# Design review of a nanobody against the thioesterase YigI

The target was the medium/long-chain acyl-CoA thioesterase YigI from Mycobacterium.

Target sequence: MATLGAELRSIQPGLAEVEVPFLPGLSQQDGFFHAGVTIAILDTACGYAALTLMAHGSRVLTVELKVNLLAPAVGDRLRAHGEVLRPGRNLTVCRGDAYVVNGDDEKRVATILTTMTAVAAQDPTPTDLT

Starting nanobody, numbered sequentially along the chain: EVQLQESGGGLVQAGGSLRLSCAASGRTSGVNVMGWFRQAPGKEREFVAEIMVGIGNTYYADSVKGRFTISRDNAKNTVYLQMNSLKPEDTAVYYCAARDLMSQFPAYWGQGTQVTVSS

In silico complex, binder last:
Amino acid sequence: MATLGAELRSIQPGLAEVEVPFLPGLSQQDGFFHAGVTIAILDTACGYAALTLMAHGSRVLTVELKVNLLAPAVGDRLRAHGEVLRPGRNLTVCRGDAYVVNGDDEKRVATILTTMTAVAAQDPTPTDLT
Amino acid sequence: EVQLQESGGGLVQAGGSLRLSCAASGRTSGVNVMGWFRQAPGKEREFVAEIMVGIGNTYYADSVKGRFTISRDNAKNTVYLQMNSLKPEDTAVYYCAARDLMSQFPAYWGQGTQVTVSS
């Protein structure tokens, strides 16, 4: 989040919106955001969305994801929406869309389908877990 | 940079009530969980309660569940801890704490306020 300059813009049960403003190092290459930035913000938005429905103290891990890059990411800001499609005991399935924002214009540039799992927060104790 | 300021601590008799306040100031973007920890003399700091300030979900340690209520003033960056049915074992320094939901541990801490429950 901080490394990309990403901000959590909104959060609701099973929903999250994350935005990355201008990143000089990444936005100057060929005039568009690197695909890795787009993938990372989508994964992050889905992670926040999943966490809102997981047990307290959980950490979220991505098990798998598929991203389709639909258009060049040219713009001043990159915005990602993440949504839980299926909360589950073991696996949480999310989808999301990424948009570039230029003034009043908004264009979808990528979509994601991801599967996530919850890992319980652990106290660093010296005991074997059972 | 986020600064947290607690208030409302004091001395109260067992069975009584007390309300703590925590005001957040500074750059509060990216701080979306606020809560309370406490530390009794000779013991480790322990979790008491927290609230997701964006959606209002609340969580409590088992030892305070049913007696303590955490809440937020939506018009202010302030959270409250209403402590009812206080017991001598609730005696501690109470610390406000703030974190991002993706982080396991608070990044910001207040300086603490003393709560003393006499029998």
């Amino acid at each position: 989040m901080a490394t990309l300059g990403a901000e959590l813009r909104s959060i609701q049960p099973g929903l999250a919106e994350v935005e990355v403003p201008f990143l000089p190092g990444l936005s100057q290459q060929d005039g568009f955001f690197h695909a890795g930035v787009t993938i990372a913000i989508l994964d992050t938005a889905c992670g926040y969305a999943a966490l809102t429905l997981m047990a307290h103290g959980s950490r979220v891990l991505t098990v798998e994801l598929k991203v389709n890059l639909l258009a060049p990411a040219v713009g001043d800001r990159l915005r990602a929406h993440g949504e839980v499609l299926r909360p589950g005991r073991n696996l949480t399935v999310c989808r999301g869309d990424a948009y570039v924002v230029n003034g009043d214009d908004e264009k979808r540039v990528a979509t994601i389908l991801t599967t996530m799992t919850a890992v319980a927060a652990q106290d660093p104790t010296p005991t074997d877990l059972t | 940079e986020v600064q947290l300021q607690e208030s409302g601590g004091g001395l109260v008799q067992a069975g009584g009530s007390l309300r703590l306040s925590c005001a957040a100031s500074g750059r509060t973007s990216g701080v979306n969980v606020m809560g309370w920890f406490r530390q009794a003399p000779g013991k480790e700091r322990e979790f008491v309660a927290e609230i997701m300030v964006g959606i209002g979900n609340t969580y409590y340690a088992d030892s305070v569940k049913g007696r303590f209520t955490i809440s937020r003033d939506n018009a202010k960056n302030t959270v409250y801890l209403q402590m009812n049915s206080l017991k001598p074992e609730d005696t501690a320094v109470y610390y406000c704490a703030a974190r991002d939901l993706m982080s396991q541990f608070p990044a910001y801490w207040g300086q603490g306020t003393q709560v003393t429950v006499s029998s």

All structures and outcomes here were computed rather than measured, and real binding may differ.

Trial 1. E50Q with I55T, both in CDR2, versus the starting baseline: a large advantage to the baseline in predicted binding. Binder E50 had hydrogen-bonded to H56 in a target loop, while I55 had nestled against target I11, Q12, P13 and T52. The variant had no reliable pose. Removing a carboxylate beside the histidine or shrinking a hydrophobic contact could each have been responsible.

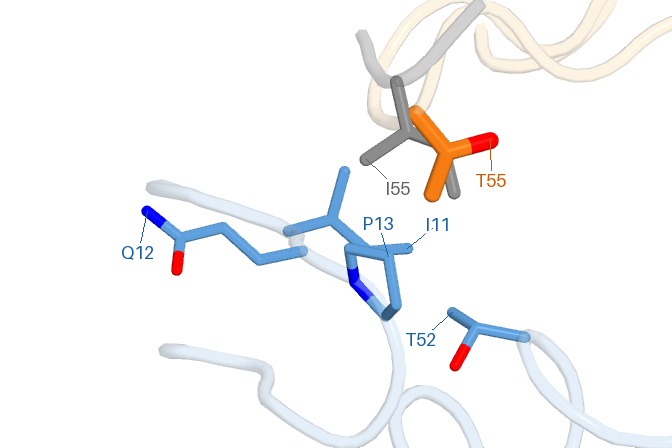
I55T overlaid on the earlier pose, with the old side chain in gray, the new one in orange and target I11, Q12, P13 and T52 in blue. The close-ups each come from a single predicted structure, whose polar contacts are dashed; only those that persist from model to model count as bonds in the text.

Trial 2. With N57F and Y59L in CDR2, the binder's predicted hold on the target was much weaker. N57 had only grazed target T52, whereas Y59 had rested against target H56. The variant could not be placed with confidence. Losing an aromatic partner for the histidine was one plausible cause, and the added bulk at position 57 another.

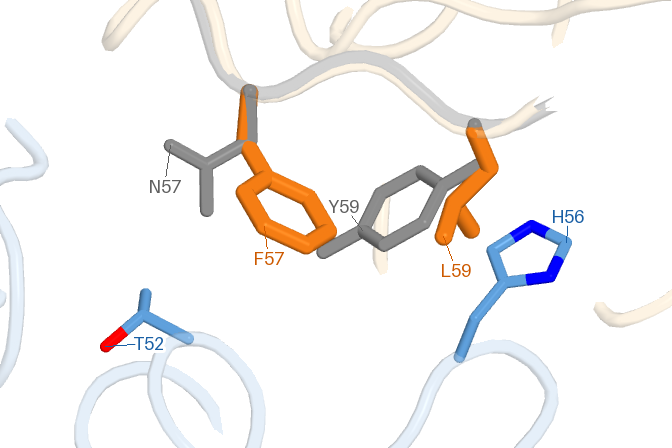
Y59L and N57F overlaid on the earlier pose, with target T52 and H56.

Trial 3. Predicted binding after G54Q in CDR2 and F105I in CDR3 improved, and both changes entered the baseline. Glutamine supplied a side chain that lay against target strand residue I11, which glycine had scarcely reached. Position 105 made no lasting target contact before or after. Elsewhere, binder M102 gained contact with target T44, and Q104 hydrogen-bonded to the backbone of target S58, so an indirect contribution from F105I was also possible.

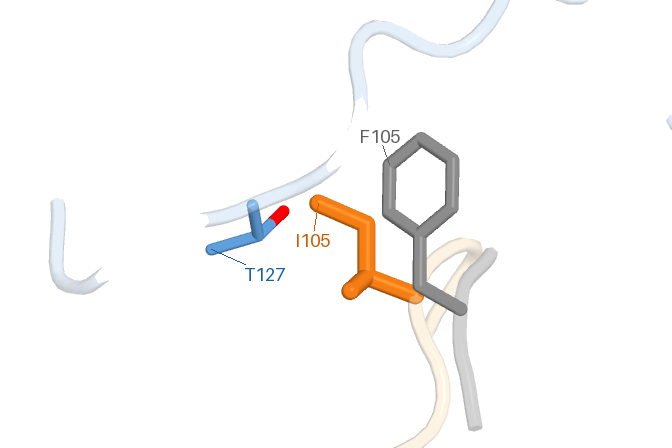
F105I, shown with target T127.

Trial 4. Relative to the baseline, M52I and V53T in CDR2 strengthened the predicted association, and both were kept. Position 52 traded a glancing contact with target L51 for one with target I11, and position 53 remained without a steady partner. These contacts explained little. Neighbouring Q54, however, gained a hydrogen bond to the backbone of target I11, suggesting that the two beta-branched residues helped position the loop.

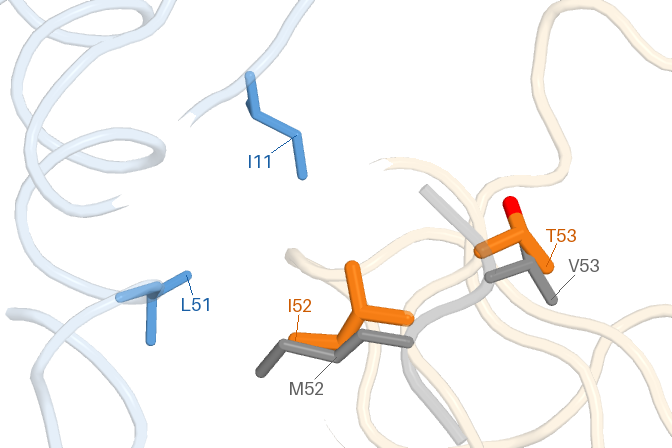
M52I and V53T, shown with target I11 and L51.

Trial 5. With I52D and Y59L in CDR2, predicted affinity decreased, and the baseline stood. The binder adopted a different pose, in which D52 hydrogen-bonded to target helix residue Y48. Binder L59 lay against target G57, S58, R59 and A121, where tyrosine had engaged H56. The new contacts apparently did not make up for the arrangement they replaced.

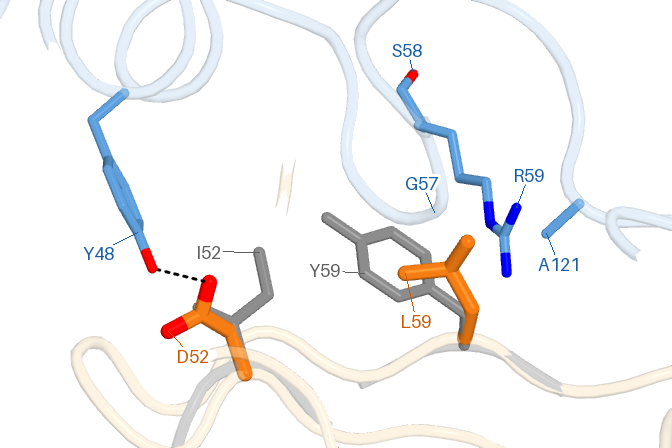
Y59L and I52D, with the old binder overlaid on the new pose beside target Y48, G57, S58, R59 and A121.

Trial 6. E50Q in CDR2 with Q104R in CDR3 amounted to a large predicted setback. E50 had hydrogen-bonded to target H56 and Q104 had leaned on target R59, but the variant gave no dependable pose. Both changes made the binder more positive, which may have weakened the histidine interaction and introduced repulsion from the target's arginine.

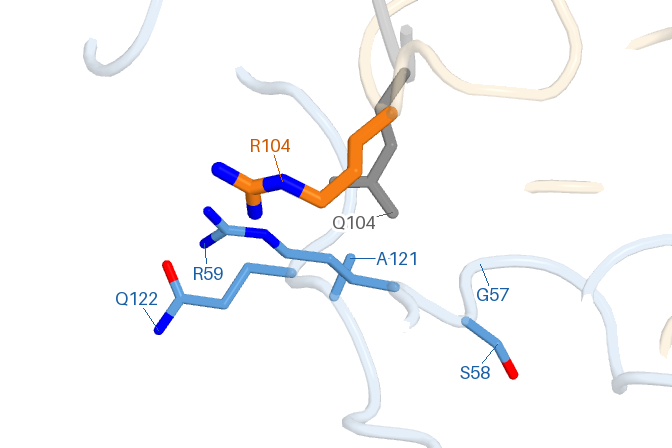
Q104R, shown with target G57, S58, R59, A121 and Q122.

Trial 7. N32Y in CDR1 with I55L in CDR2, versus the baseline: predicted binding heavily favored the baseline. Position 32 lost target L8, and L55 kept target I11 and Q12 but lost T52. Binder residues 29 to 31 formed new hydrogen bonds with target E7 and L8, yet F47 and E50 no longer packed against target H56, nor Q54 against I11. The gains in CDR1 seemed to come at the expense of the wider fit.

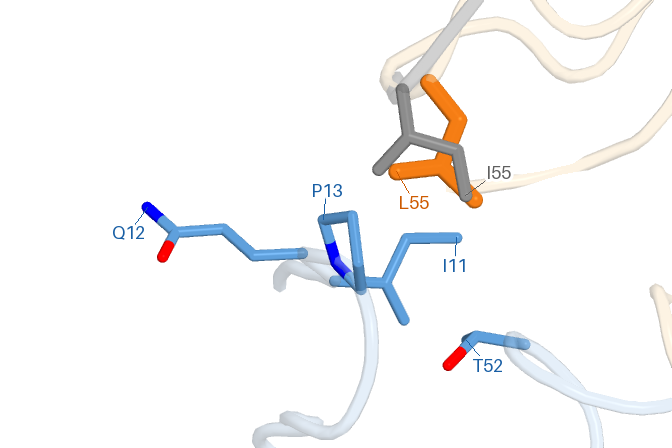
I55L, shown with target I11, Q12, P13 and T52.

Trial 8. With N32W in CDR1 and M102W in CDR3, the modelled hold was far weaker. Both tryptophans reached more of the target: W32 spanned L8 to I11, and W102 added T44 and V60 to the methionine's G47, Y48 and L51. Despite further gains nearby, binder D100 lost its packing against target Y48, and Q104 moved from target R59 to G57. The large rings may have displaced better-fitting neighbours.

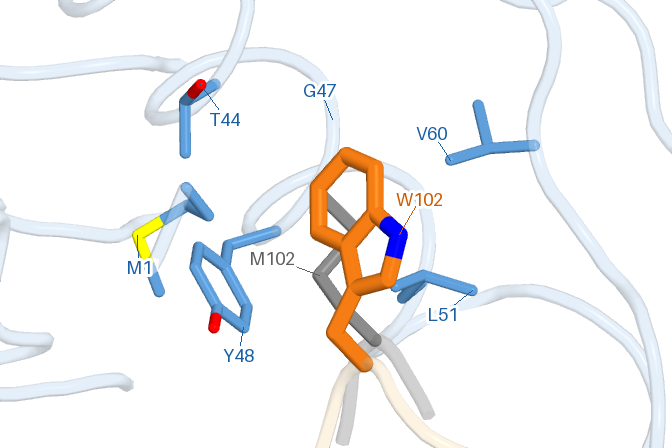
M102W, shown with target T44, G47, Y48, L51 and V60.

Trial 9. Predicted binding after Y59R in CDR2 and D100L in CDR3 was greatly reduced. Leucine could not replace the hydrogen bond from D100 to target Y48 and, in an altered pose, merely brushed target L4. The new binder arginine sat away from target H56 and close to the target's own R59. Both the missing bond and the adjacent positive charges were likely costs.

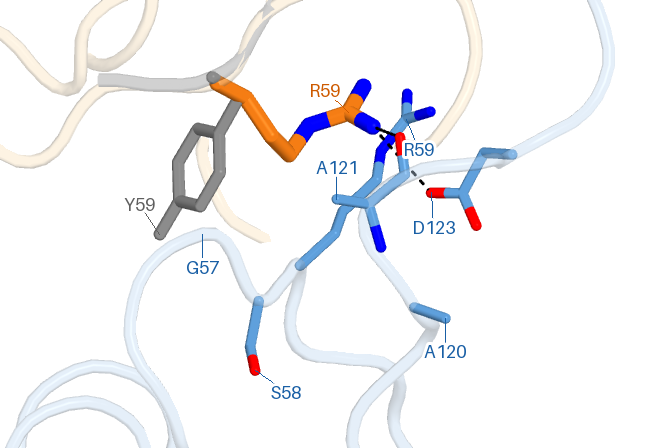
Y59R, with the old binder overlaid on the new pose beside target G57, S58, R59 and A121.

Trial 10. Relative to the baseline, I55F and Y59L in CDR2 sharply weakened the predicted association. I55 had fitted against target I11, Q12 and T52, and Y59 against target H56; no convincing pose remained. Phenylalanine may have been the wrong shape for the isoleucine's site, but Y59L had appeared in two earlier losses and could have contributed again.

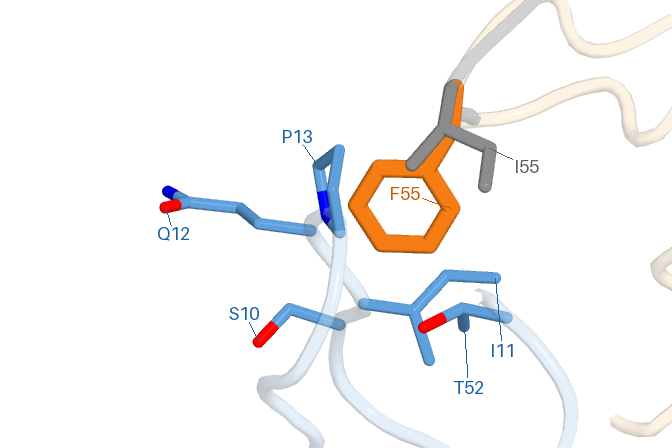
I55F overlaid on the earlier pose, with target S10, I11, Q12, P13 and T52.

Trial 11. With Q54Y in CDR2 and Q104K in CDR3, expected affinity fell steeply. Y54 contacted target L8 and I11 but lacked the glutamine's hydrogen bond to the I11 backbone. K104 left target R59 for G57 and A121, consistent with charge repulsion. Binder E50 also lost its packing against target H56, although S29 gained contact with target E7.

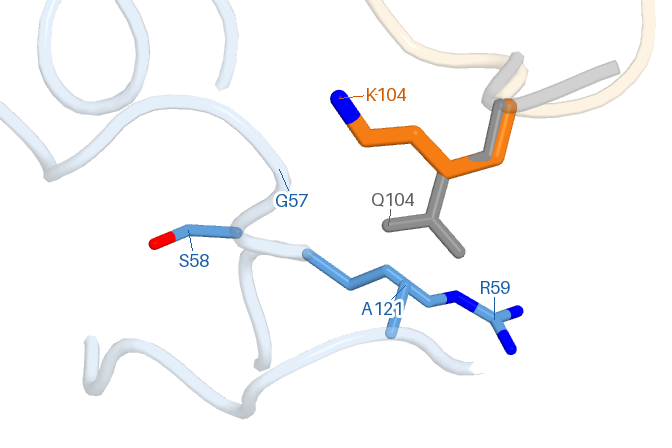
Q104K, shown with target G57, S58, R59 and A121.

Trial 12. Y59M in CDR2 with L101K in CDR3 was a major predicted setback. L101 had lain against Y48 and L51 on the target helix, and Y59 against target H56. The variant's placement was uncertain. Burying a charged lysine on that hydrophobic surface would probably be costly, though its effect could not be separated from the loss of the tyrosine ring.

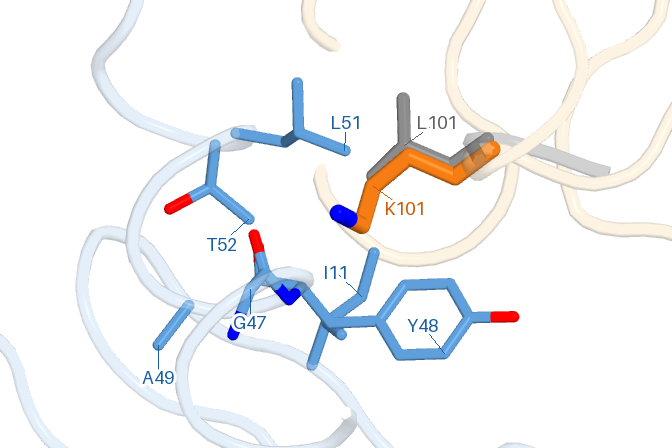
L101K overlaid on the earlier pose, with target I11, G47, Y48, L51 and T52.

Trial 13. S29A in CDR1 with Q104F in CDR3, versus the baseline: advantage to the baseline in computed binding. Alanine gave up the serine's faint contacts with target E7 and L8. F104 retained target R59 and added S58 and A121, so the contacts did not readily explain the decline. A polar side chain may simply have suited this partly polar patch better.

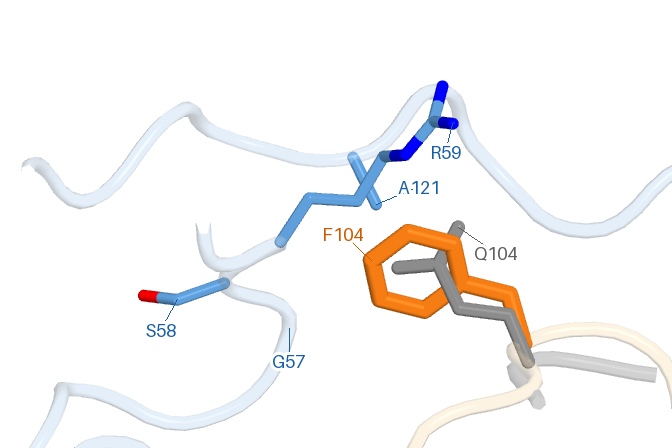
Q104F, shown with target G57, S58, R59 and A121.

Trial 14. With S29H in CDR1 and N57K in CDR2, the predicted hold was stronger, and this variant became the baseline. Where asparagine had hardly reached target T52, the longer lysine hydrogen-bonded to its backbone near the helix end, where carbonyls are often available. H29 only skimmed target E7, and binder E50 lost packing against target H56 but kept its hydrogen bond. The lysine offered the clearer explanation, although neither change was tested alone.

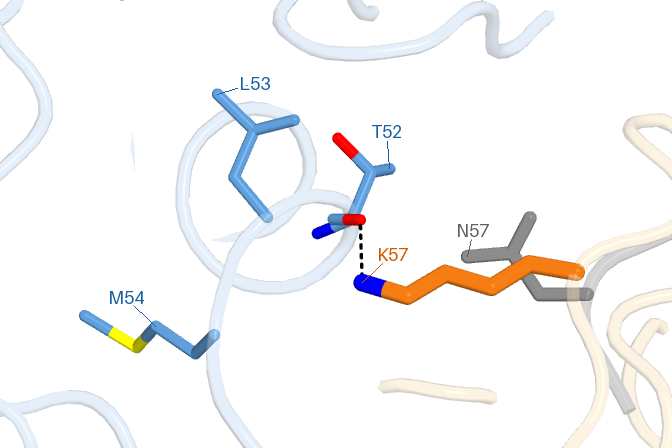
N57K, shown with target T52, L53 and M54.

Trial 15. Predicted binding after E50I and K57R in CDR2 dropped markedly. The replaced residues had hydrogen-bonded to target H56 and the target T52 backbone, respectively, and no trustworthy pose emerged without them. Arginine could in principle still donate a hydrogen bond, whereas an isoleucine side chain could form none. As with both E50Q variants, loss of the carboxylate was a reasonable suspect.

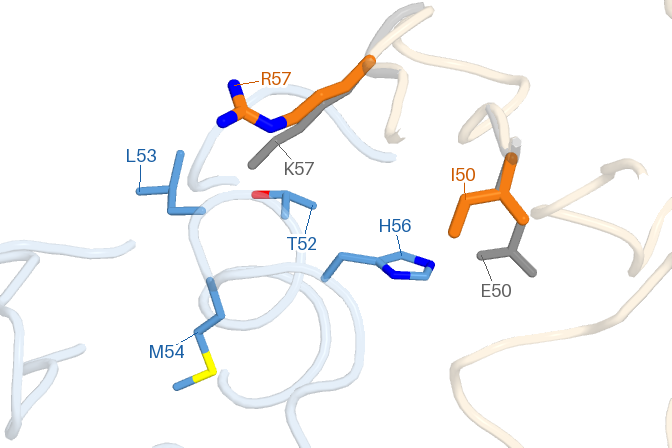
K57R and E50I overlaid on the earlier pose, with target T52, L53, M54 and H56.

Trial 16. Relative to the baseline, Y59G in CDR2 and R99M in CDR3 weakened the modelled association, and neither was kept. Glycine preserved only a trace of the tyrosine's contact with target H56, and M99 lost the arginine's marginal contact with it. Binder E50 regained packing there, while Q104 shifted from target R59 to G57. The result again suggested that the histidine favored an aromatic neighbour.

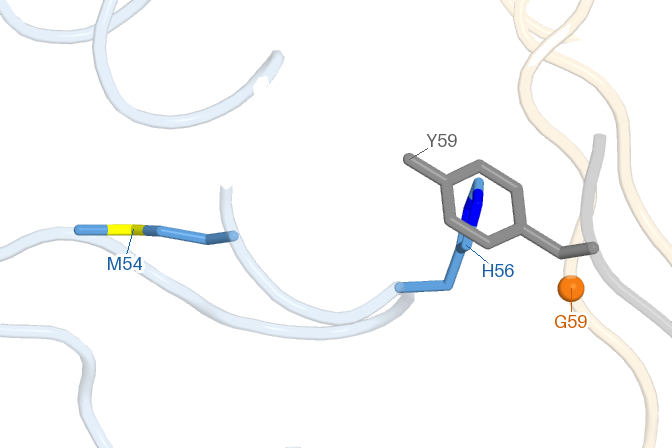
Y59G, shown with target M54 and H56.

The best design came from trial 14 and carried S29H, M52I, V53T, G54Q, N57K and F105I. It was predicted to bind far better than the starting nanobody, and its interface was modelled with confidence.

Final sequence: EVQLQESGGGLVQAGGSLRLSCAASGRTHGVNVMGWFRQAPGKEREFVAEIITQIGKTYYADSVKGRFTISRDNAKNTVYLQMNSLKPEDTAVYYCAARDLMSQIPAYWGQGTQVTVSS

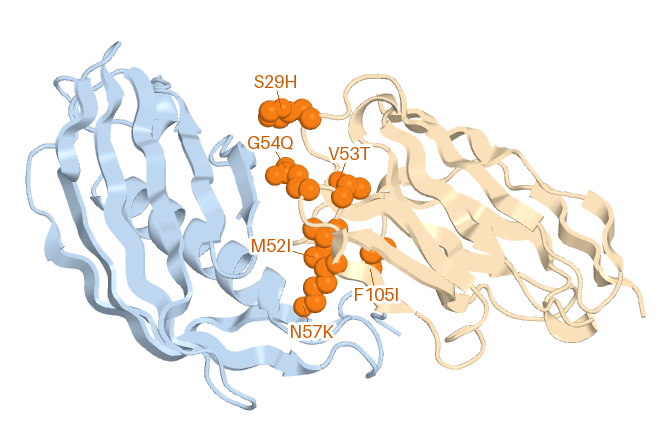
The whole final complex, with the target in pale blue, the binder in pale orange and side chains that differ from the start as orange spheres.

Because every change was tested in a pair, preferences at single positions remained inferences. On the target helix, the predictions favored hydrophobic binder residues of moderate size, L101 and M102, against Y48 and L51, with binder D100 hydrogen-bonding to Y48. Around target H56, they favored a carboxylate at binder E50 and an aromatic ring at Y59, alongside the untested framework residue F47. Every variant that replaced E50 or Y59 fared worse.

Along the target stretch from L8 to P13, the predictions favored compact N32 and beta-branched, hydrophobic I55 on the binder, while neutral, polar Q104 suited target R59. The gains left these residues intact and coincided with long polar side chains, Q54 and K57, reaching target I11 and T52 and ultimately bonding to their backbones. The predictions argued against large rings at binder positions 32, 54, 55, 57, 102 and 104, against positive charge at 59, 101 and 104, and against adding contacts at the expense of the established pose.